# Mutational analysis of a minibinder against bacterial Dps

An arginine stands out at the binding site on Dps, a bacterial non-specific DNA-binding protein, offering both a charged tip for pairing and a long stem for packing. Around it lies a helical surface of mixed charged and hydrophobic residues. All structures and outcomes here are computed, and none is confirmed by experiment.

Target sequence: MERSCARVAARPRPRAILRGMYPTQNDLDVRVRTRMVELLNDRLSATIDLFNQAKQAHWNVKGPAFRALHELFDDVAEHVEEWSDTIAERAVALGGNAEGTTQRVAERTSLPAYPLELQAGSAHVEAFSKVLAAYAALVRGAIQIATDAGDADTADLFTEISREADKDLWMVEAHHPRYT

Starting binder, 70 residues: MGLFARLYAEFDRLLARGMSREELDRLLARFERIIPAGGYPPADFRFMRRVLEAEYEEYQAERRERERRQ

Modelled complex:
Amino acid sequence: MERSCARVAARPRPRAILRGMYPTQNDLDVRVRTRMVELLNDRLSATIDLFNQAKQAHWNVKGPAFRALHELFDDVAEHVEEWSDTIAERAVALGGNAEGTTQRVAERTSLPAYPLELQAGSAHVEAFSKVLAAYAALVRGAIQIATDAGDADTADLFTEISREADKDLWMVEAHHPRYT
Amino acid sequence: MGLFARLYAEFDRLLARGMSREELDRLLARFERIIPAGGYPPADFRFMRRVLEAEYEEYQAERRERERRQ
């Protein structure tokens, strides 16, 4: 029977190990890292949901602007997939676990539901721009939450995604029927 | 100091003093009214509430465990 009592370092509050946080030499305080992992996993669920909604639009769009919208929605899906990897890996790098399964996404996502019967490009532009705008607002809020929690690097990560989401929103909204 | 920094700081101070569940609920109710006025989505408050409630419950569980070991 081996007793592992080498862990006698005085910790002000023994916690976080019970939540499945992995040991790390990362210098951010464990309470900060735990809070950031929760934020990152919350946004990971929204990001994975957005990916699926972008692919839904990509698969089902029809109409005169088909080629442009079909390719645009797929370009957005590729960006969103990259964002999900970036978010997930930050959570793991902070000592957390990335939680991106379909069941977890369904429990957490706050994005509006995407209608399953849309066909016309204008309908997809309207529906997807609404969801992408909601997602961009979530990412914008994450910048401030991370800043306020004391993790400037997680705030920087979301700032980059925020700029890219704003750019994709512009590209989608430029197809709005009001411009015809 | 930003709004979420003030929420975290007040939560940490109250938790260190043995915050009751009623005190937690009052803290969260106050910030629930303030966060929309700051222009943040309601989802950000719901996220914050979930996180802080989980931290509170974990702290209470750890405290009960220490008291059993004495």

That arginine is Arg35. The binder's first helix initially lies against it and target Ile145, Asp148 and Ala149, while its third helix crosses target Glu38, Leu39 and Asp42. Each mutant is built on, and compared with, the working design, the best binder so far.

Mutant 1. For L52I, the predicted binding outlook is negative. In the third helix, Leu52 only grazes target Arg35, and isoleucine makes no steady contact. Binder Tyr8 also loses its packing on target Asp148. Branching near the backbone may subtly disturb the helix.

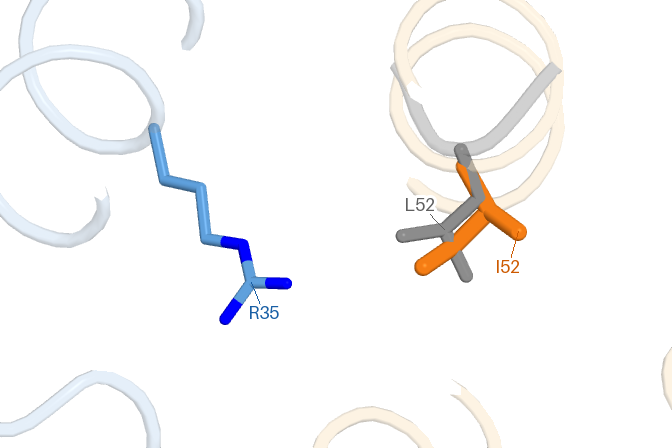
L52I near target Arg35, with the old side chain gray, the new one orange and target residues blue. In every panel, a dashed line is a polar contact in that particular model; the text follows the consensus of the predictions, so the two can differ.

Mutant 2. The Y8F variant is predicted to bind far more avidly. This first-helix ring keeps its packing on target Arg35 and Ala149 but leaves Asp148. Binder Tyr40 moves from target Gln144 to Ile145, and binder Arg50 gains a salt bridge to target Glu38. Since only a hydroxyl is removed, the arginine stem and alanine probably favor a wholly nonpolar partner. Y8F enters the working design.

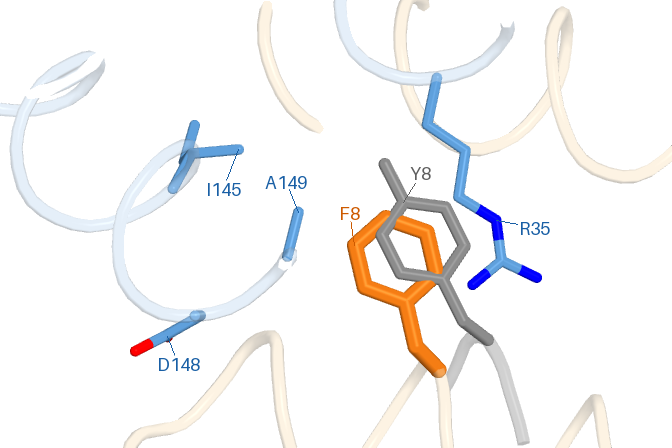
Y8F with target Arg35, Ile145, Asp148 and Ala149.

Mutant 3. The computed verdict on F4H, F11W and E55D together is much poorer binding. No reliable pose emerges. Previously, binder Phe4 packed on target Ile145 and Asp148, Phe11 grazed target Arg31 and Arg35, and Glu55 formed salt bridges with both arginines. A more polar ring, a bulkier ring or a shorter acid could each be responsible.

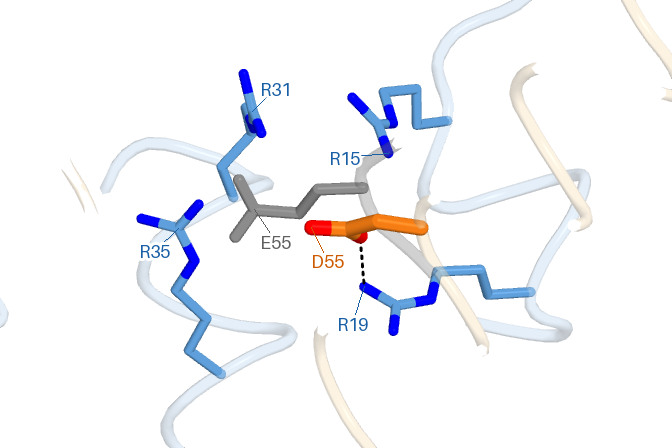
E55D with target Arg15, Arg19, Arg31 and Arg35.

Mutant 4. With A43E, the binder is expected to be a looser partner. Ala43, in the third helix, lightly touches target Asp42, Ser110 and Leu138. Glutamate packs on Asp42 and Ser110, bringing two negative charges together, and the pose shifts. Repulsion and added bulk are both plausible causes.

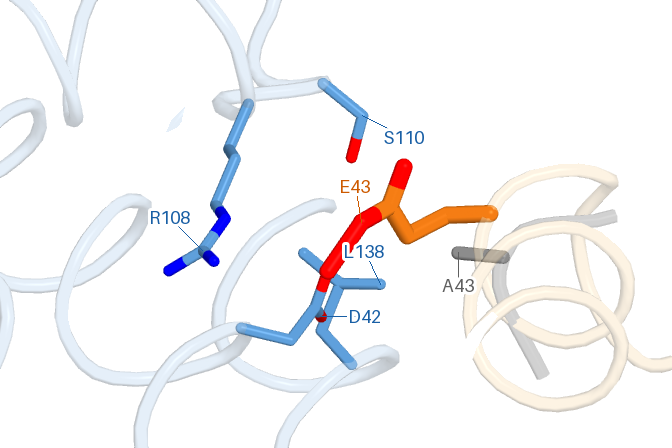
A43E with target Asp42, Arg108, Ser110 and Leu138.

Mutant 5. For R50H, the predicted outlook is unfavorable. Arg50, in the third helix, forms salt bridges with target Glu38 and Asp42, despite lying near the like-charged target Arg108. Histidine instead packs on target Pro14 in a shifted pose. Being shorter and mostly neutral, it probably cannot replace that pairing.

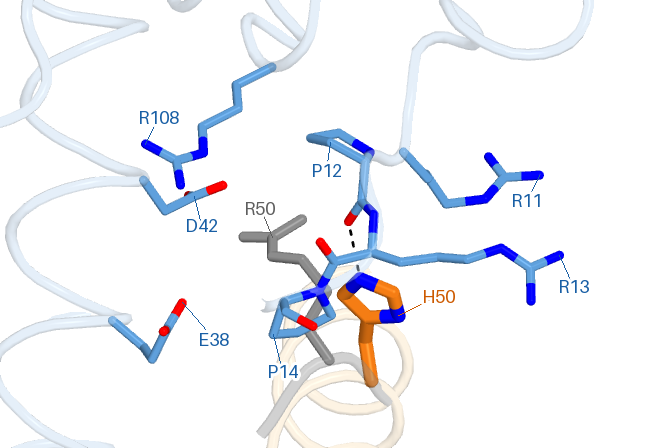
R50H with target Pro14, Glu38, Asp42 and Arg108 among the residues drawn.

Mutant 6. The L3K variant is predicted to bind far less avidly. The backbone of Leu3, early in the first helix, hydrogen-bonds to target Asp148, which Lys3 hardly touches. The pose shifts, and binder Arg50 loses target Glu38. Lysine could in principle form the same backbone bond, so leucine may help position the helix.

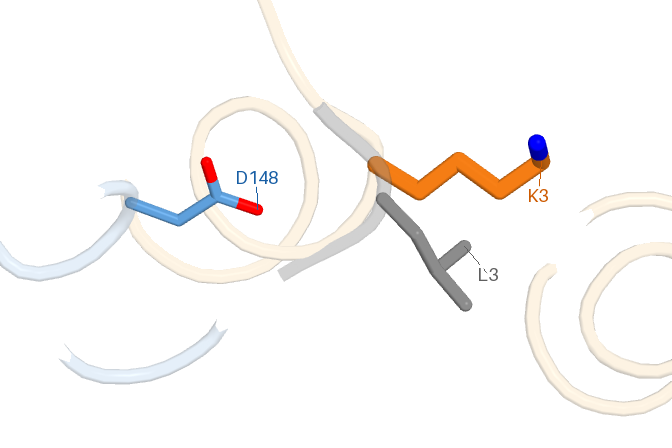
L3K beside target Asp148.

Mutant 7. Taken together, F47V, A61E and E65R leave predicted binding essentially unaffected. In the third helix, Phe47 covers target Glu38, Leu39 and Ile145, whereas valine packs on Glu38 and Asp42. Binder Met48 now reaches target Leu39, possibly compensating. Position 61 loses a faint contact with target Arg13, and position 65 has no steady contact either way. These mutations are not kept.

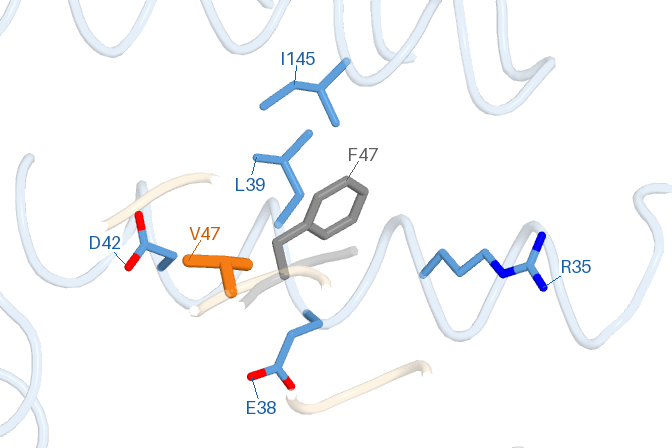
F47V with target Arg35, Glu38, Leu39, Asp42 and Ile145.

Mutant 8. If D12N, Y40L and F47Y are introduced, the binder is expected to be a much looser partner. In the first helix, Asn12 replaces salt bridges to target Arg31 and Arg35 with hydrogen bonds. In the loop, Leu40 loses tyrosine's packing on target Gly141 and Ile145. Tyr47 retains the ring's packing and adds a hydrogen bond to the target's Arg35 backbone. Lost charge and loop contact may outweigh that gain, but no mutation is isolated.

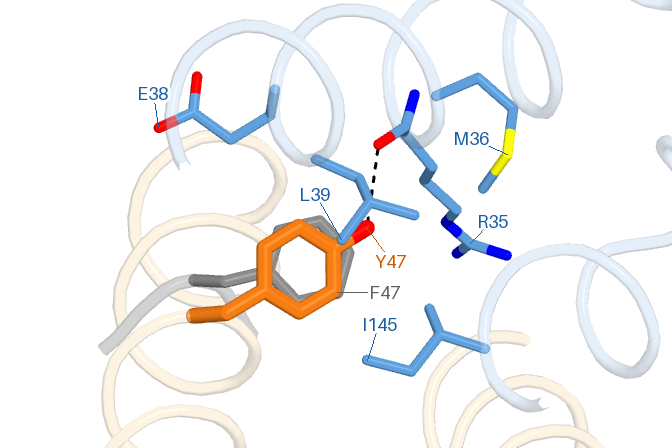
F47Y with target Arg35, Met36, Glu38, Leu39 and Ile145.

Mutant 9. For F4I, D44L and R50W, the predicted outlook is strongly negative. The model cannot place this binder with confidence. The mutations remove the Phe4 ring from target Ile145 and Asp148, the Asp44 charge from target Arg43, and the Arg50 charge from target Glu38 and Asp42. Hydrophobic replacements cannot form salt bridges, although the individual costs are unknown.

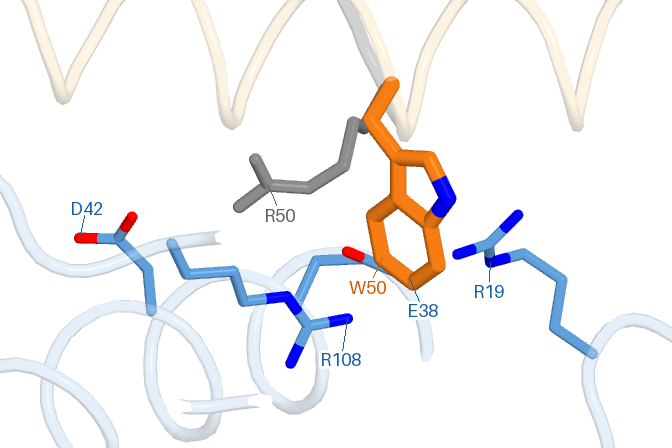
R50W, laid onto the earlier design's pose, with target Arg19, Glu38, Asp42 and Arg108.

Mutant 10. The V51Y variant is predicted to bind much less avidly. Val51, in the third helix, packs on target Arg35 and Glu38. Tyrosine also reaches target Thr34, but the pose shifts and binder Tyr40 leaves target Gly141 and Ile145. The ring is probably too large for this space.

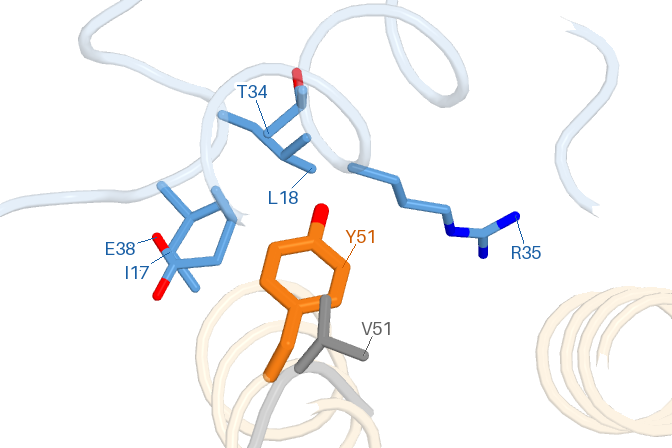
V51Y, with the old binder laid onto the new pose, near target Thr34, Arg35 and Glu38.

Mutant 11. The computed result for F4K, R21Q and F47D is far poorer binding. The binder adopts a different pose, with Lys4 making no steady contact and Asp47 packing on target Val30 and pairing with target Arg33. Position 21, in the second helix, stays clear of the target. Replacing both rings that covered target Ile145 with charges probably undermines the original fit.

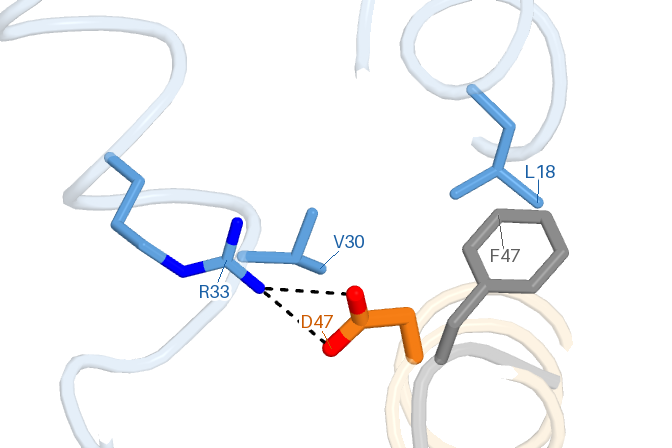
F47D, with the old binder laid onto the new pose, near target Leu18, Val30 and Arg33.

Mutant 12. With Y59H, the binder is expected to be an essentially unchanged partner. Neither side chain at this third-helix position contacts the target steadily, which may explain the tolerance. Binder Glu58 gains a salt bridge to target Arg15 without evident benefit, and the mutation is not kept.

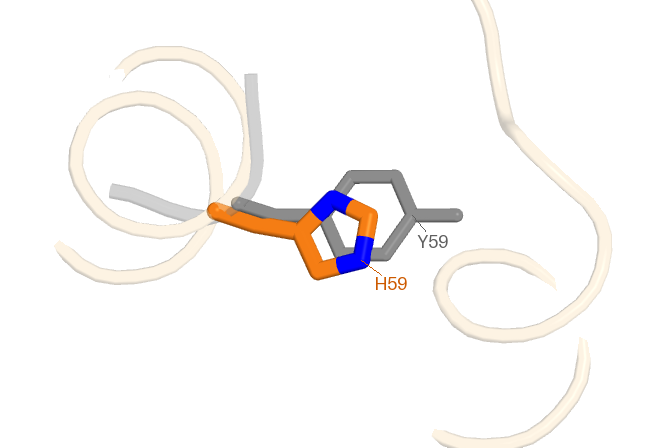
Y59H, with no target residue close enough to be drawn.

Mutant 13. For F4Y, A5R and P41E, the predicted outlook is negative. Tyr4 preserves phenylalanine's contacts with target Ile145 and Asp148. Arg5 still packs on target Asp148 and adds a hydrogen bond to the target's Thr147 backbone. Glu41 loses proline's faint contact with target Leu138, and the pose shifts. Removing proline may loosen the binder's loop, but the contacts identify no clear cause.

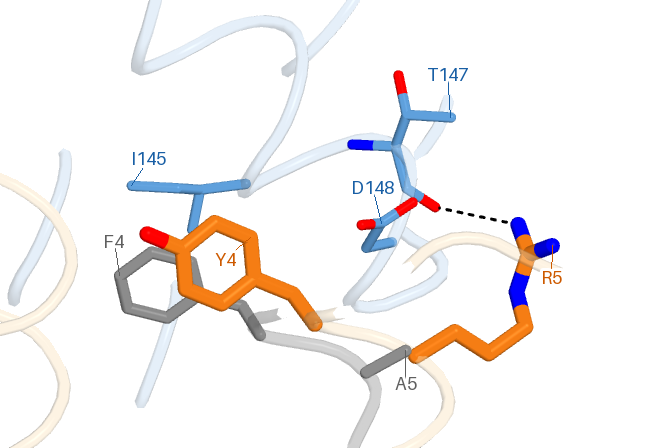
F4Y and A5R with target Ile145, Thr147 and Asp148.

Mutant 14. The F8Q variant is predicted to bind far less avidly. Glutamine packs on and hydrogen-bonds to target Arg35 but loses Ala149. The backbones of binder Leu3 and Phe4 also lose their hydrogen bonds to target Asp148. As with tyrosine, a polar group here appears less suitable than a plain ring.

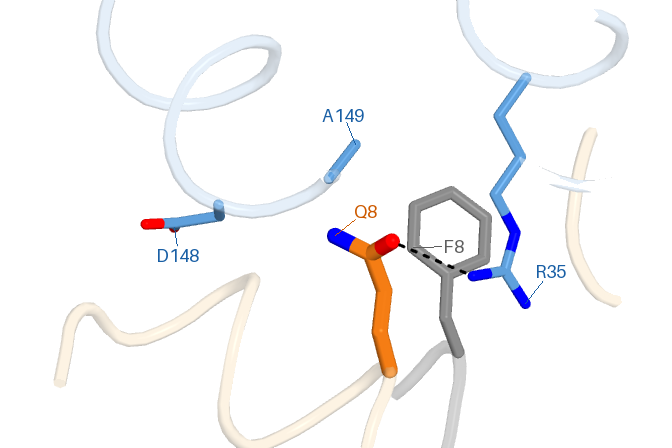
F8Q with target Arg35, Asp148 and Ala149.

Mutant 15. F4Y alone leaves predicted binding about the same. Tyrosine keeps the packing on target Ile145 and Asp148 and the backbone hydrogen bond to Asp148. The pose shifts, with the same contact changes elsewhere as in mutant 13, suggesting that the earlier loss involves A5R or P41E. F4Y is not kept.

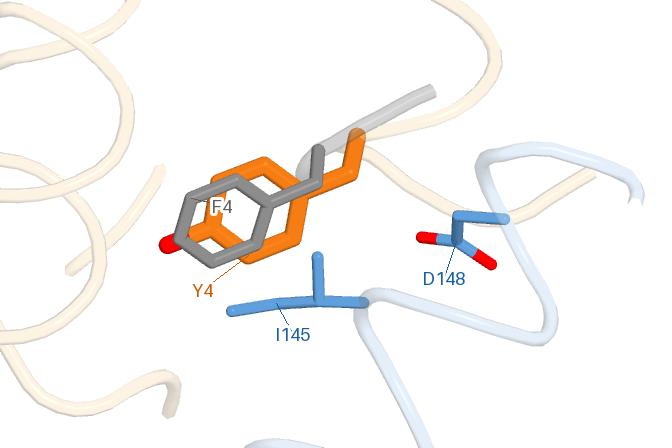
F4Y with target Ile145 and Asp148.

Mutant 16. If L7I, V51I and E65R are introduced, the binder is expected to be a tighter partner. Ile51 keeps valine's packing on target Glu38 but leaves Arg35, while positions 7 and 65 make no steady contact before or after. Binder Phe4 and Tyr40 gain target Gln144, and binder Asp44 moves away from the like-charged target Asp42. A small repacking may explain the gain, but no single mutation can be credited. All three enter the working design.

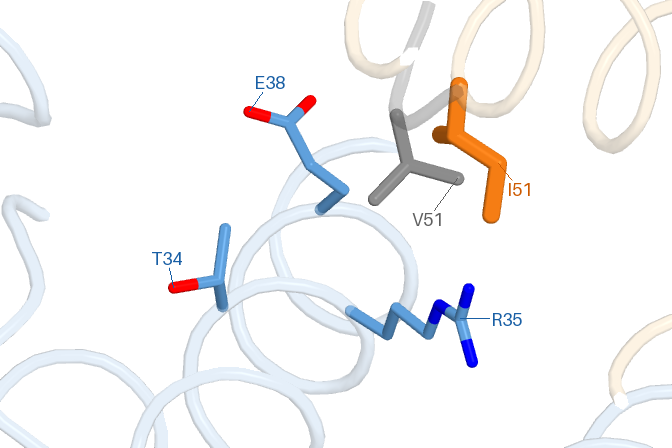
V51I with target Thr34, Arg35 and Glu38.

Mutant 17. For A43Y, the predicted outlook is strongly unfavorable. Tyrosine packs on target Ser110 and Leu138, which alanine only brushes, and no other contact changes. The contacts do not explain the loss, although the result with glutamate also suggests limited room.

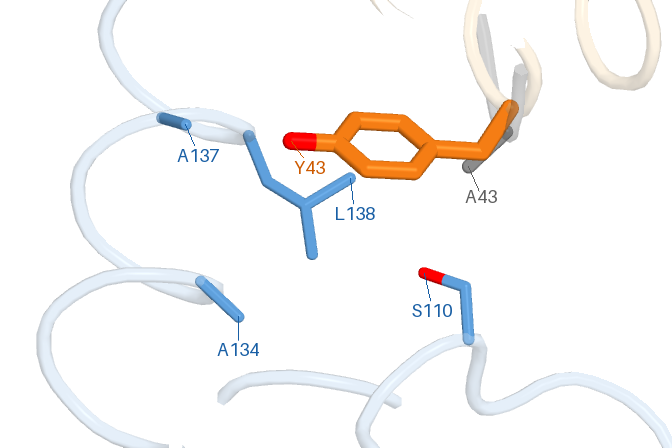
A43Y with target Ser110, Ala134, Ala137 and Leu138.

Mutant 18. The variant with F47V, E58V and A61E is predicted to bind about as well as the working design. Val47 keeps target Leu39 and Asp42 but loses Glu38 and Ile145. Val58 trades a salt bridge with target Arg19 for packing on target Ala16 and Ile17, and position 61 remains without steady contact. Binder Asp44 now packs on target Ile145, perhaps offsetting the smaller side chain. These mutations are not kept.

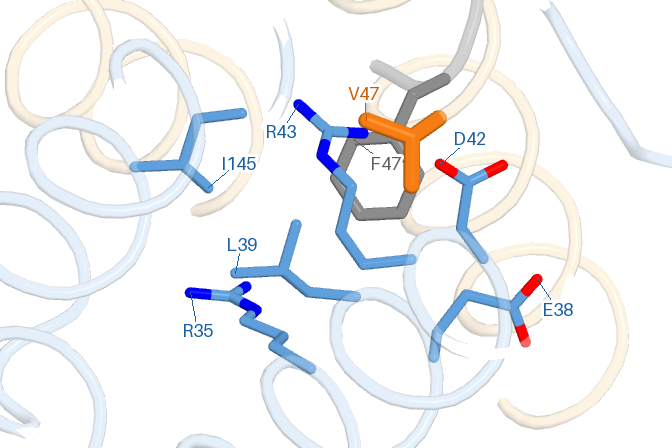
F47V with target Arg35, Glu38, Leu39, Asp42, Arg43 and Ile145.

The best design overall is mutant 16, carrying L7I, Y8F, V51I and E65R. Its interface is confidently modelled, and its predicted binding is far better than that of the starting binder.

Final sequence: MGLFARIFAEFDRLLARGMSREELDRLLARFERIIPAGGYPPADFRFMRRILEAEYEEYQAERRRRERRQ

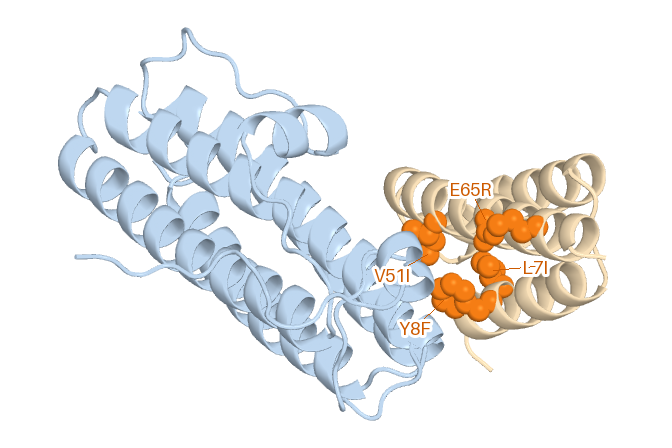
The final complex, with the target pale blue, the binder pale orange and side chains that differ from the start as orange spheres.

The predictions favor a nonpolar ring at binder position 8, against target Arg35 and Ala149, and phenylalanine or tyrosine at position 4, over target Ile145. Leucine is preferred to lysine at position 3, where the first helix's backbone meets target Asp148. Position 47 suits a hydrophobic side chain near target Leu39, with valine tolerated in the combinations tested. Position 51 suits a compact aliphatic residue, and position 43 a small one.

Around this core, the favored design keeps Tyr40 against target Gly141 and Gln144 and matches the target's charges. Binder Arg50 pairs with target Asp42, while binder Asp12, Glu55 and Asp44 meet target Arg31, Arg35 and Arg43, although these acids and Tyr40 are tested only alongside other mutations. The predictions argue against polar groups at position 8, histidine at 50, isoleucine at 52, bulk at 43 or 51, and charges replacing the rings at 4 and 47 together.